# A nanobody against isoleucine–tRNA ligase

The target is isoleucine–tRNA ligase from Eubacteriales, possibly a single domain of it: MVLGPEDVLVSTGKADGFVAATDNDTIVVLDTKLTPELIDEGFVRELISKVQTMRKEAGFEVSDHIALSYDGSAKIEEIFSRFGDEILSETLGETLTKGAVGYTKDWDVNKESVTLGVEKR

The starting binder is a nanobody of 116 residues: QVQLQESGGGLVQPGGSLRLSCAASGDISRLYSSGWYRQSPGKQRELVATITRGGIIIHVYSVKGRFTISRENAKNAWYLQMNSLKPEDTGVYYCHAYLSRYSDSWGQGTQVTVSS

Structure prediction before any mutation:
């Protein structure tokens, strides 16, 4: 059986930390082991996604800038402390404060509880 | 490895002011964050204020308008100016920095006591 270039991996070795895909005469093996770096990137991506959702729910325009606030576990605080610049840049945030205010919503991000708050600027 | 040392703690009456200093043993210009945490009696250590690499200031809501964090890269130091101090601000204050995505450093702590 020969798989074409458009074929995608249909099985996964997530329990083993590897997944494999193949086409014609090439085999690609991916390491799926979660490192601390990948876990932190996951938190950042999820927080950005949740803030973007909240902007829409609050009725903000795509180009509106916001004040972002949060409350959460020690891990959530760590992520905002280390990656707040990136999170604000991706969400048009101008300020970041611990202590959720404005339009607020509770979220579960990778098993960490967080309350996010957005206010239009 | 960057070693951190706090100074400036002490006893002060309510309404008073203190300025905490954090001296770093090396170049701080590339730190991921430079900040202050505190641990009040019977409570978990909590963020007070931090400066991100891009210069964004994060502070806990309860100190907004009263505490100001600042940073002097040329002196490898950052500071916490604490005004309008309240008994609730009593605790051990620690400076903290993320040195990279995956490593951090803590100071030893300085006691701040706000009492009449």
């Amino acid at each position: 059986m020969v798989l074409g270039p458009e074929d995608v991996l249909v099985s996964t070795g997530k329990a083993d930390g590897f997944v494999a895909a193949t086409d014609n005469d090439t085999i690609v093996v991916l390491d799926t082991k979660l490192t601390p770096e990948l876990i932190d990137e996951g938190f950042v991506r999820e927080l950005i996604s949740k803030v973007q959702t909240m902007r829409k729910e609050a009725g903000f325009e795509v180009s509106d800038h916001i004040a972002l606030s949060y409350d959460g576990s020690a891990k959530i605080e760590e992520i905002f402390s280390r990656f707040g610049d990136e999170i604000l840049s991706e969400t048009l945030g101008e300020t970041l404060t611990k202590g959720a205010v404005g339009y607020t919503k509770d979220w579960d991000v990778n098993k960490e509880s967080v309350t996010l708050g957005v206010e239009k600027r | 490895q960057v070693q951190l040392q706090e100074s400036g703690g002490g006893l002060v009456q309510p309404g008073g002011s203190l300025r905490l200093s954090c001296a770093a043993s090396g170049d701080i210009s590339r730190l991921y964050s430079s900040g202050w945490y505190r641990q009040s009696p019977g409570k978990q250590r909590e963020l007070v204020a931090t400066i991100t690499r891009g210069g964004i200031i994060i502070h806990v809501y309860s100190v907004k308008g009263r505490f100001t964090i600042s940073r002097e890269n040329a002196k490898n130091a950052w500071y916490l100016q604490m005004n309008s101090l309240k008994p609730e601000d009593t605790g051990v204050y620690y400076c903290h920095a993320y040195l990279s995505r995956y490593s951090d450093s803590w100071g030893q702590g300085t006691q701040v006591t706000v009492s009449s």

The site on the target includes helical residues (Pro36, Glu37, Asp40 and much of the stretch from Glu77 to Leu88) and strand residues (Tyr70 and Leu96 to Lys98). Numbering runs sequentially along each chain and follows no antibody scheme. All structures and binding effects here come from computation, not experiment.

Each substitution is made in the binder and compared with the running best, initially the starting design.

## CDR2 along the helix and strand

Trial 1, I56V, is predicted to bind better. Like the isoleucine, valine rests against the target's Asp85 and Leu88, so the contacts do not explain the gain. They do suggest that a shorter branched side chain is enough here. Val56 is carried forward.

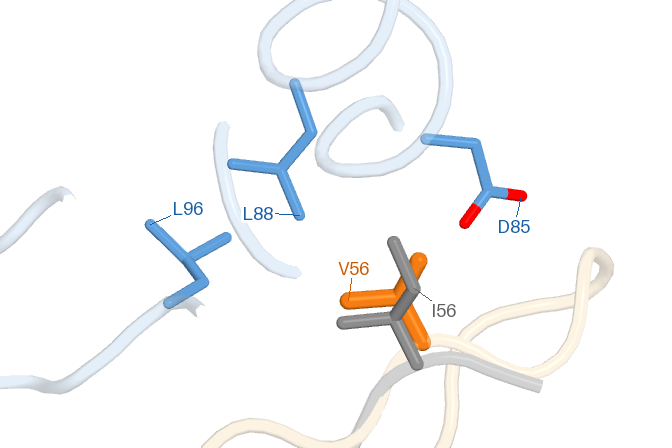
I56V beside target Asp85, Leu88 and Leu96, with the old side chain gray, the new one orange and the target's residues blue. In every panel, a dashed line is a polar contact in that particular model; the text follows the consensus of the predictions, so the two can differ.

Trial 2, I58L, underperforms in silico. Ile58 lies against the target's Tyr70 and Leu96, whereas the leucine variant cannot be placed reliably. The two are equally large and similarly hydrophobic, so the position of the branch may matter. Isoleucine stays.

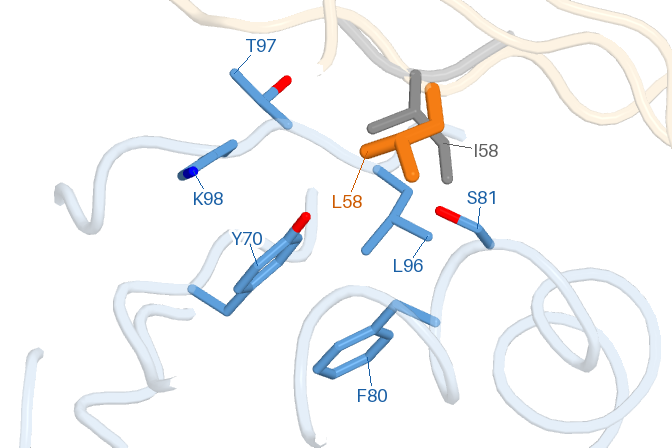
I58L with target Tyr70, Phe80 and Leu96 among the surrounding residues.

With T52A in trial 3, computed binding goes down. Thr52 hydrogen-bonds to the target's Asp85, and alanine has no hydroxyl to offer that carboxylate. Its binding mode is uncertain, but losing the bond is a plausible cause.

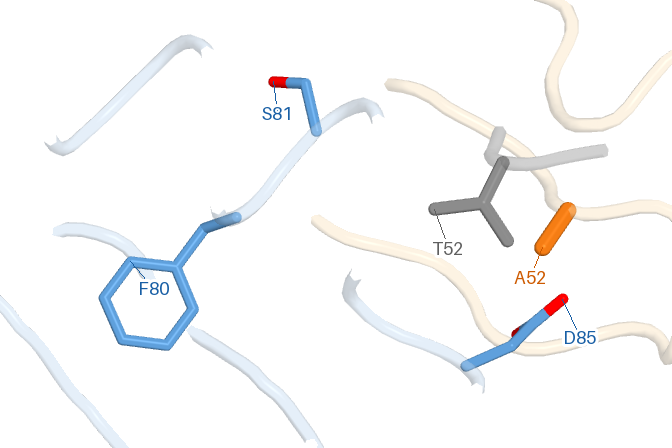
T52A near target Phe80, Ser81 and Asp85.

Trial 4, R53Y, is predicted to bind far worse. Arg53 only grazes the target's Asp85, and the variant has no dependable pose. So light a contact explains little, though a positive charge may help near this acidic residue.

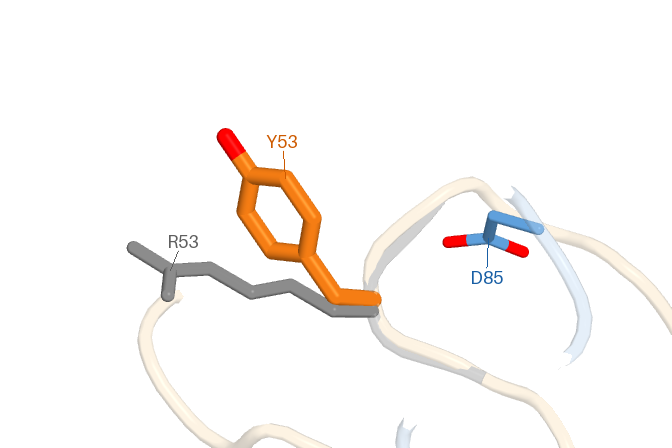
R53Y laid onto the earlier design's pose, beside target Asp85.

In trial 5, T52R sends computed binding sharply down. Arginine could in principle form a salt bridge with the target's Asp85, but no convincing complex emerges. It is probably too long for a spot where the compact threonine already reaches its partner.

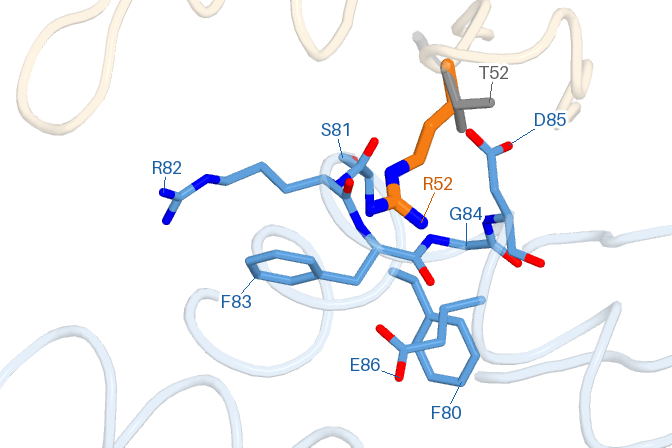
T52R overlaid on the earlier pose, with target residues Phe80 to Glu86.

## The loops around target Ser81

Trial 6, Y98S, underperforms badly in silico. Tyr98 in CDR3 lies across the target's Glu78, Ser81 and Arg82. Serine keeps a hydroxyl but gives up the ring that likely covers this helix face, and the pose becomes uncertain.

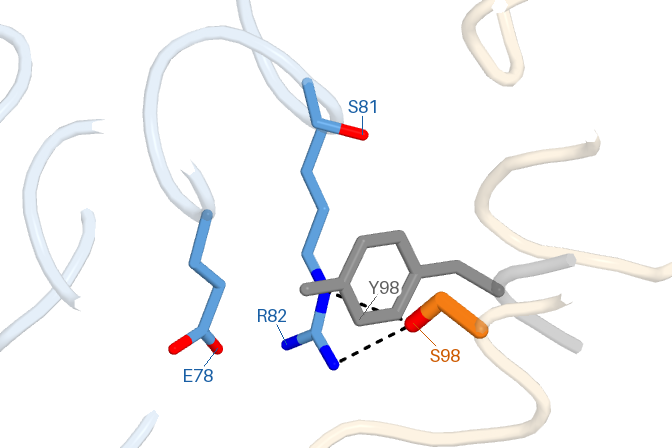
Y98S facing target Glu78, Ser81 and Arg82.

S33T, in trial 7, is predicted to bind much worse. Ser33 in CDR1 just brushes the target's Ser81, and the threonine variant finds no trustworthy placement. The added methyl group may crowd the helix or disturb the loop, though the contacts cannot settle this.

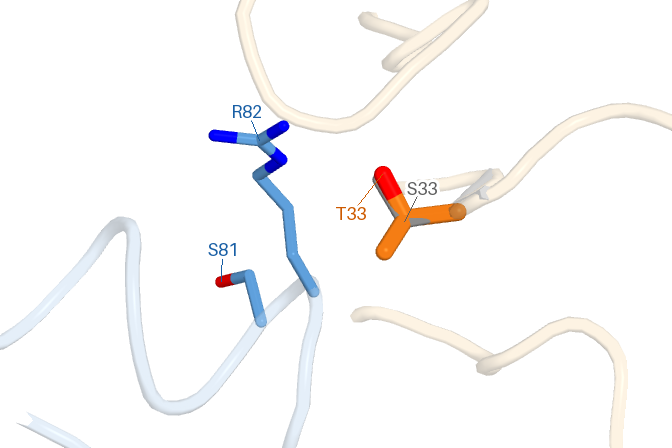
S33T laid onto the earlier pose, near target Ser81 and Arg82.

Computed binding falls steeply with Y98G in trial 8. Glycine leaves no side chain to meet the target's Glu78, Ser81 and Arg82, and it makes the backbone more flexible. The pose is again unresolved, consistent with a need for the ring.

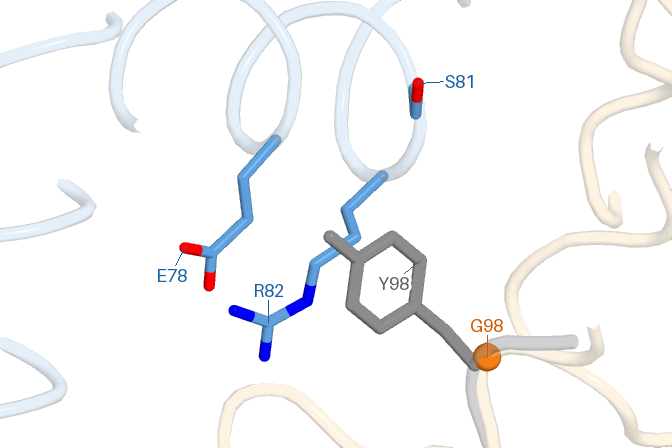
Y98G overlaid on the earlier pose, opposite target Glu78, Ser81 and Arg82.

Trial 9, T52I, is predicted to bind far worse, with no reliable pose. Isoleucine branches as threonine does, but it is larger and its side chain cannot hydrogen-bond to the target's Asp85. Since alanine costs less than isoleucine or arginine, position 52 appears to need both a hydroxyl and a small size. The running best still carries only I56V.

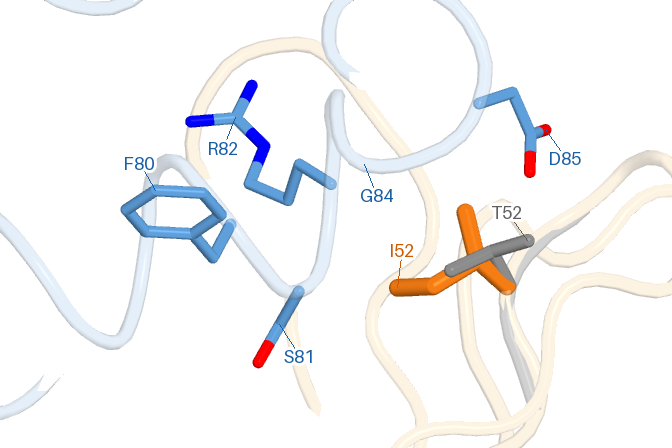
T52I laid onto the earlier pose, with target Phe80, Ser81 and Asp85 among its neighbors.

## CDR3 and the patch at target Tyr70

Trial 10, R101W, outperforms the running best in silico. Arg101 touches the target's Phe83 and makes a backbone hydrogen bond to Arg82. Tryptophan keeps both and also reaches the target's Glu37 and Asp40, so its broad ring plausibly fills the space between the helices better. Elsewhere, the binder's Thr50 now meets target Ser81, and the binder's Ser100 gains a backbone hydrogen bond to Arg82. Trp101 joins Val56 in the running best.

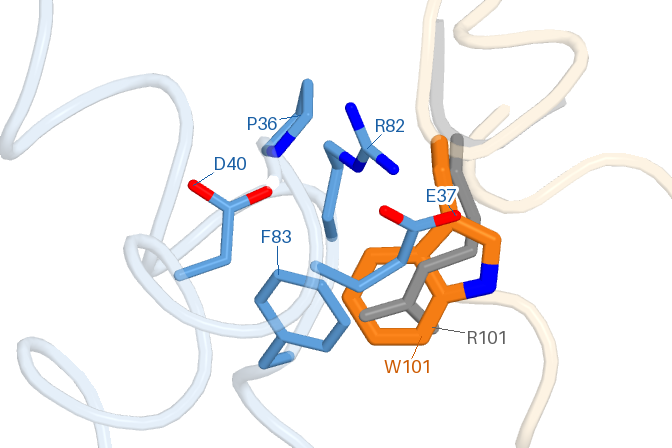
R101W among target Pro36, Glu37, Asp40, Arg82 and Phe83.

Trial 11 repeats I58L on this new background, and computed binding goes down again. Leucine keeps the isoleucine's contacts with the target's Tyr70, Phe80 and Leu96 and adds Ser81 and Thr97, while the binder's Val56 picks up Gly84. However, the binder's Thr50 loses target Ser81, and its Tyr61 loses target Val101. Leucine's shape may shift the neighboring contacts, so touching more residues need not mean a better fit.

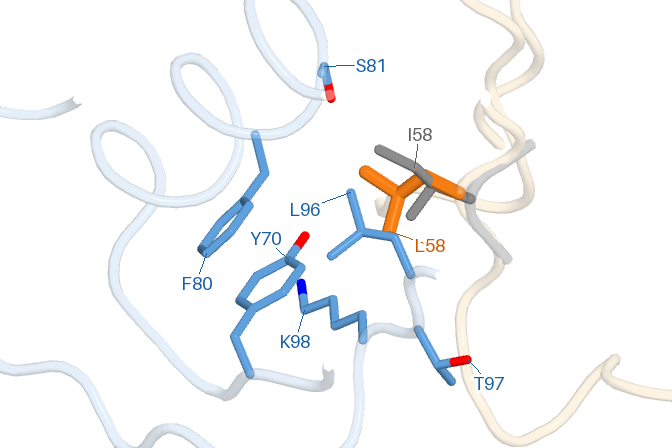
I58L with target Tyr70, Phe80, Ser81, Leu96, Thr97 and Lys98.

Y102L is predicted to bind worse in trial 12. Tyr102 sits against the target's Pro36 and hydrogen-bonds to Glu37. Leucine retains only the proline contact, and the binder's Trp101 also slips away from target Phe83. The tyrosine may therefore both supply a polar contact and help position its neighbor.

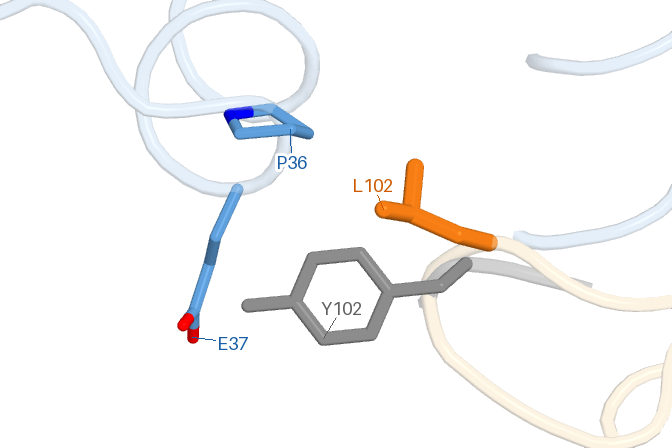
Y102L beside target Pro36 and Glu37.

Trial 13, Y98R, underperforms by a wide margin in silico, and its pose is uncertain. Arginine has the length to reach the target's Glu78, but it would also bring positive charge near Arg82. Length alone does not seem to replace the tyrosine ring.

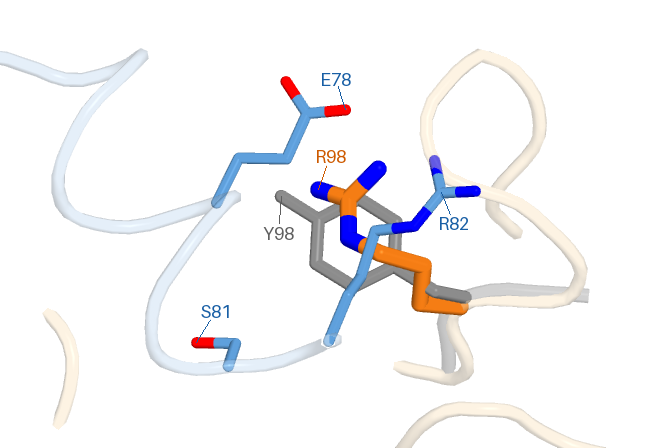
Y98R overlaid on the earlier pose, near target Glu78, Ser81 and Arg82.

With Y98Q in trial 14, computed binding drops sharply and no credible pose is found. Glutamine is polar and neutral, so charge repulsion cannot be the common explanation at this position. Serine, glycine, arginine and glutamine all lack a flat aromatic surface to lay over the target's Glu78, Ser81 and Arg82, which is the likelier reason.

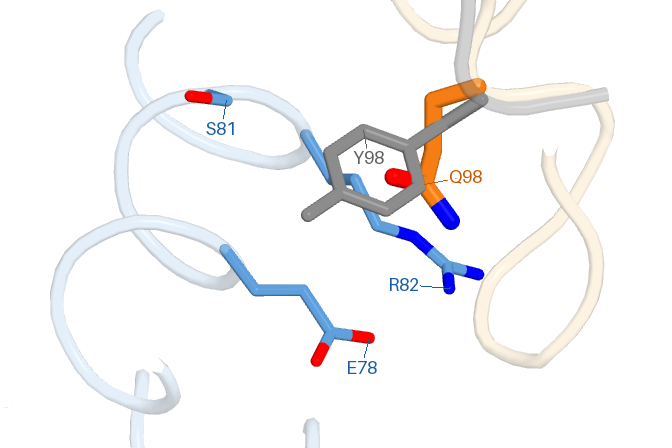
Y98Q laid onto the earlier pose, facing target Glu78, Ser81 and Arg82.

## Around target Arg82, Phe83 and Leu96

Trial 15, Y32K, is predicted to bind worse. Tyr32 in CDR1 leans on the target's Arg82, whereas lysine makes only glancing contact with Ser81 and Arg82. The binder's Thr50 also loses target Ser81. An aromatic ring probably suits the arginine better than another positive charge does.

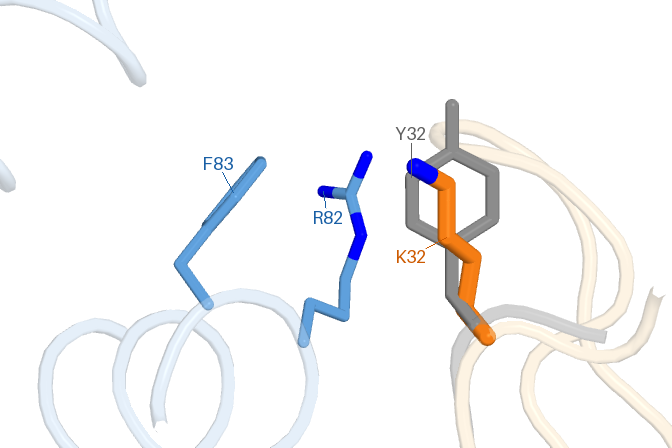
Y32K next to target Arg82 and Phe83.

In trial 16, W101K underperforms in silico. Lysine keeps the backbone bond to the target's Arg82 and the contact with Phe83, but loses Glu37 and Asp40. The backbone bond from the binder's Ser100 to Arg82 goes too. Neither lysine nor the original arginine engages those acidic residues, suggesting that ring surface counts for more here than opposite charge.

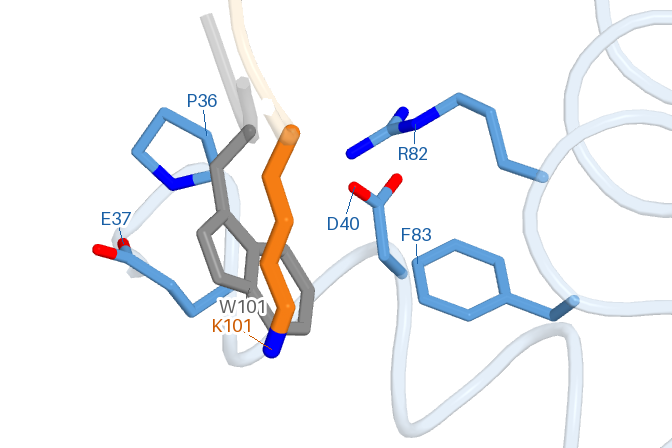
W101K among target Pro36, Glu37, Asp40, Arg82 and Phe83.

Computed binding goes up with I57T in trial 17. Both isoleucine and threonine only skim the target's Leu96 from this CDR2 position, so the contacts offer no explanation. A smaller, more polar side chain may simply suit a spot outside the packed interface. Thr57 is kept.

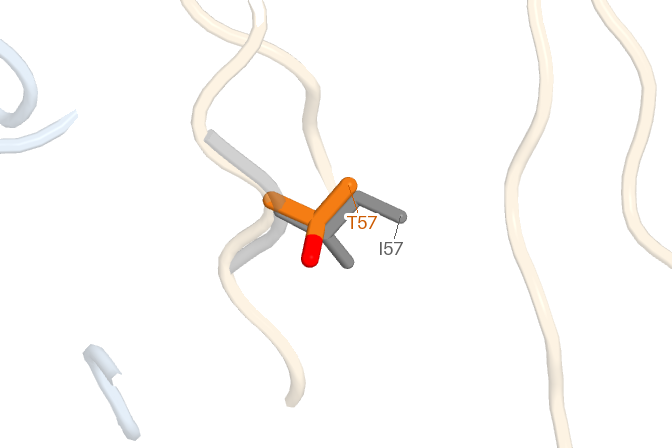
I57T, with no target residue close enough to be drawn.

## What the target wants

The best design overall carries I56V+I57T+R101W and is predicted to bind far better than the start, with moderate confidence in its modelled interface.

Its sequence is: QVQLQESGGGLVQPGGSLRLSCAASGDISRLYSSGWYRQSPGKQRELVATITRGGVTIHVYSVKGRFTISRENAKNAWYLQMNSLKPEDTGVYYCHAYLSWYSDSWGQGTQVTVSS

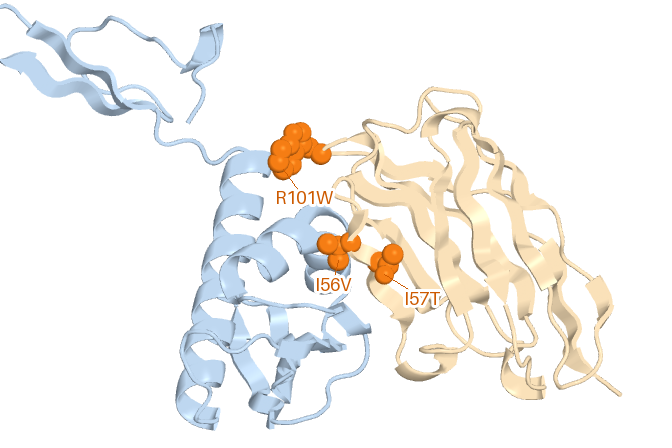
The final complex, with the target pale blue, the binder pale orange and the side chains that differ from the start as orange spheres.

The predictions favor aromatic side chains on the helical part of the site. The binder's Tyr98 covers target Glu78, Ser81 and Arg82, and every replacement tried is very costly, although no other aromatic is tested. The binder's Tyr32 meets Arg82 and Phe83, Trp101 spans Pro36, Glu37, Asp40 and Phe83, and Tyr102 rests on Pro36.

In CDR2, they favor compact, branched residues: Val56 against target Asp85 and Leu88, Ile58 against Tyr70, Phe80 and Leu96, and Thr57 at the margin. Thr52 is also preferred, though its earlier hydrogen bond to Asp85 is not evident in the final model. The binder's His59 and Tyr61 pair backbone to backbone with target Lys98, an arrangement present from the start that no trial probes directly.

The predictions argue against removing the rings at binder positions 32, 98, 101 and 102, enlarging Ser33 or Thr52, or putting tyrosine in place of Arg53 or leucine in place of Ile58. Acidic target residues nearby are not reason enough to add a positive charge, since arginine at 52, 98 or 101 and lysine at 101 all do worse in silico than the neutral residues finally kept.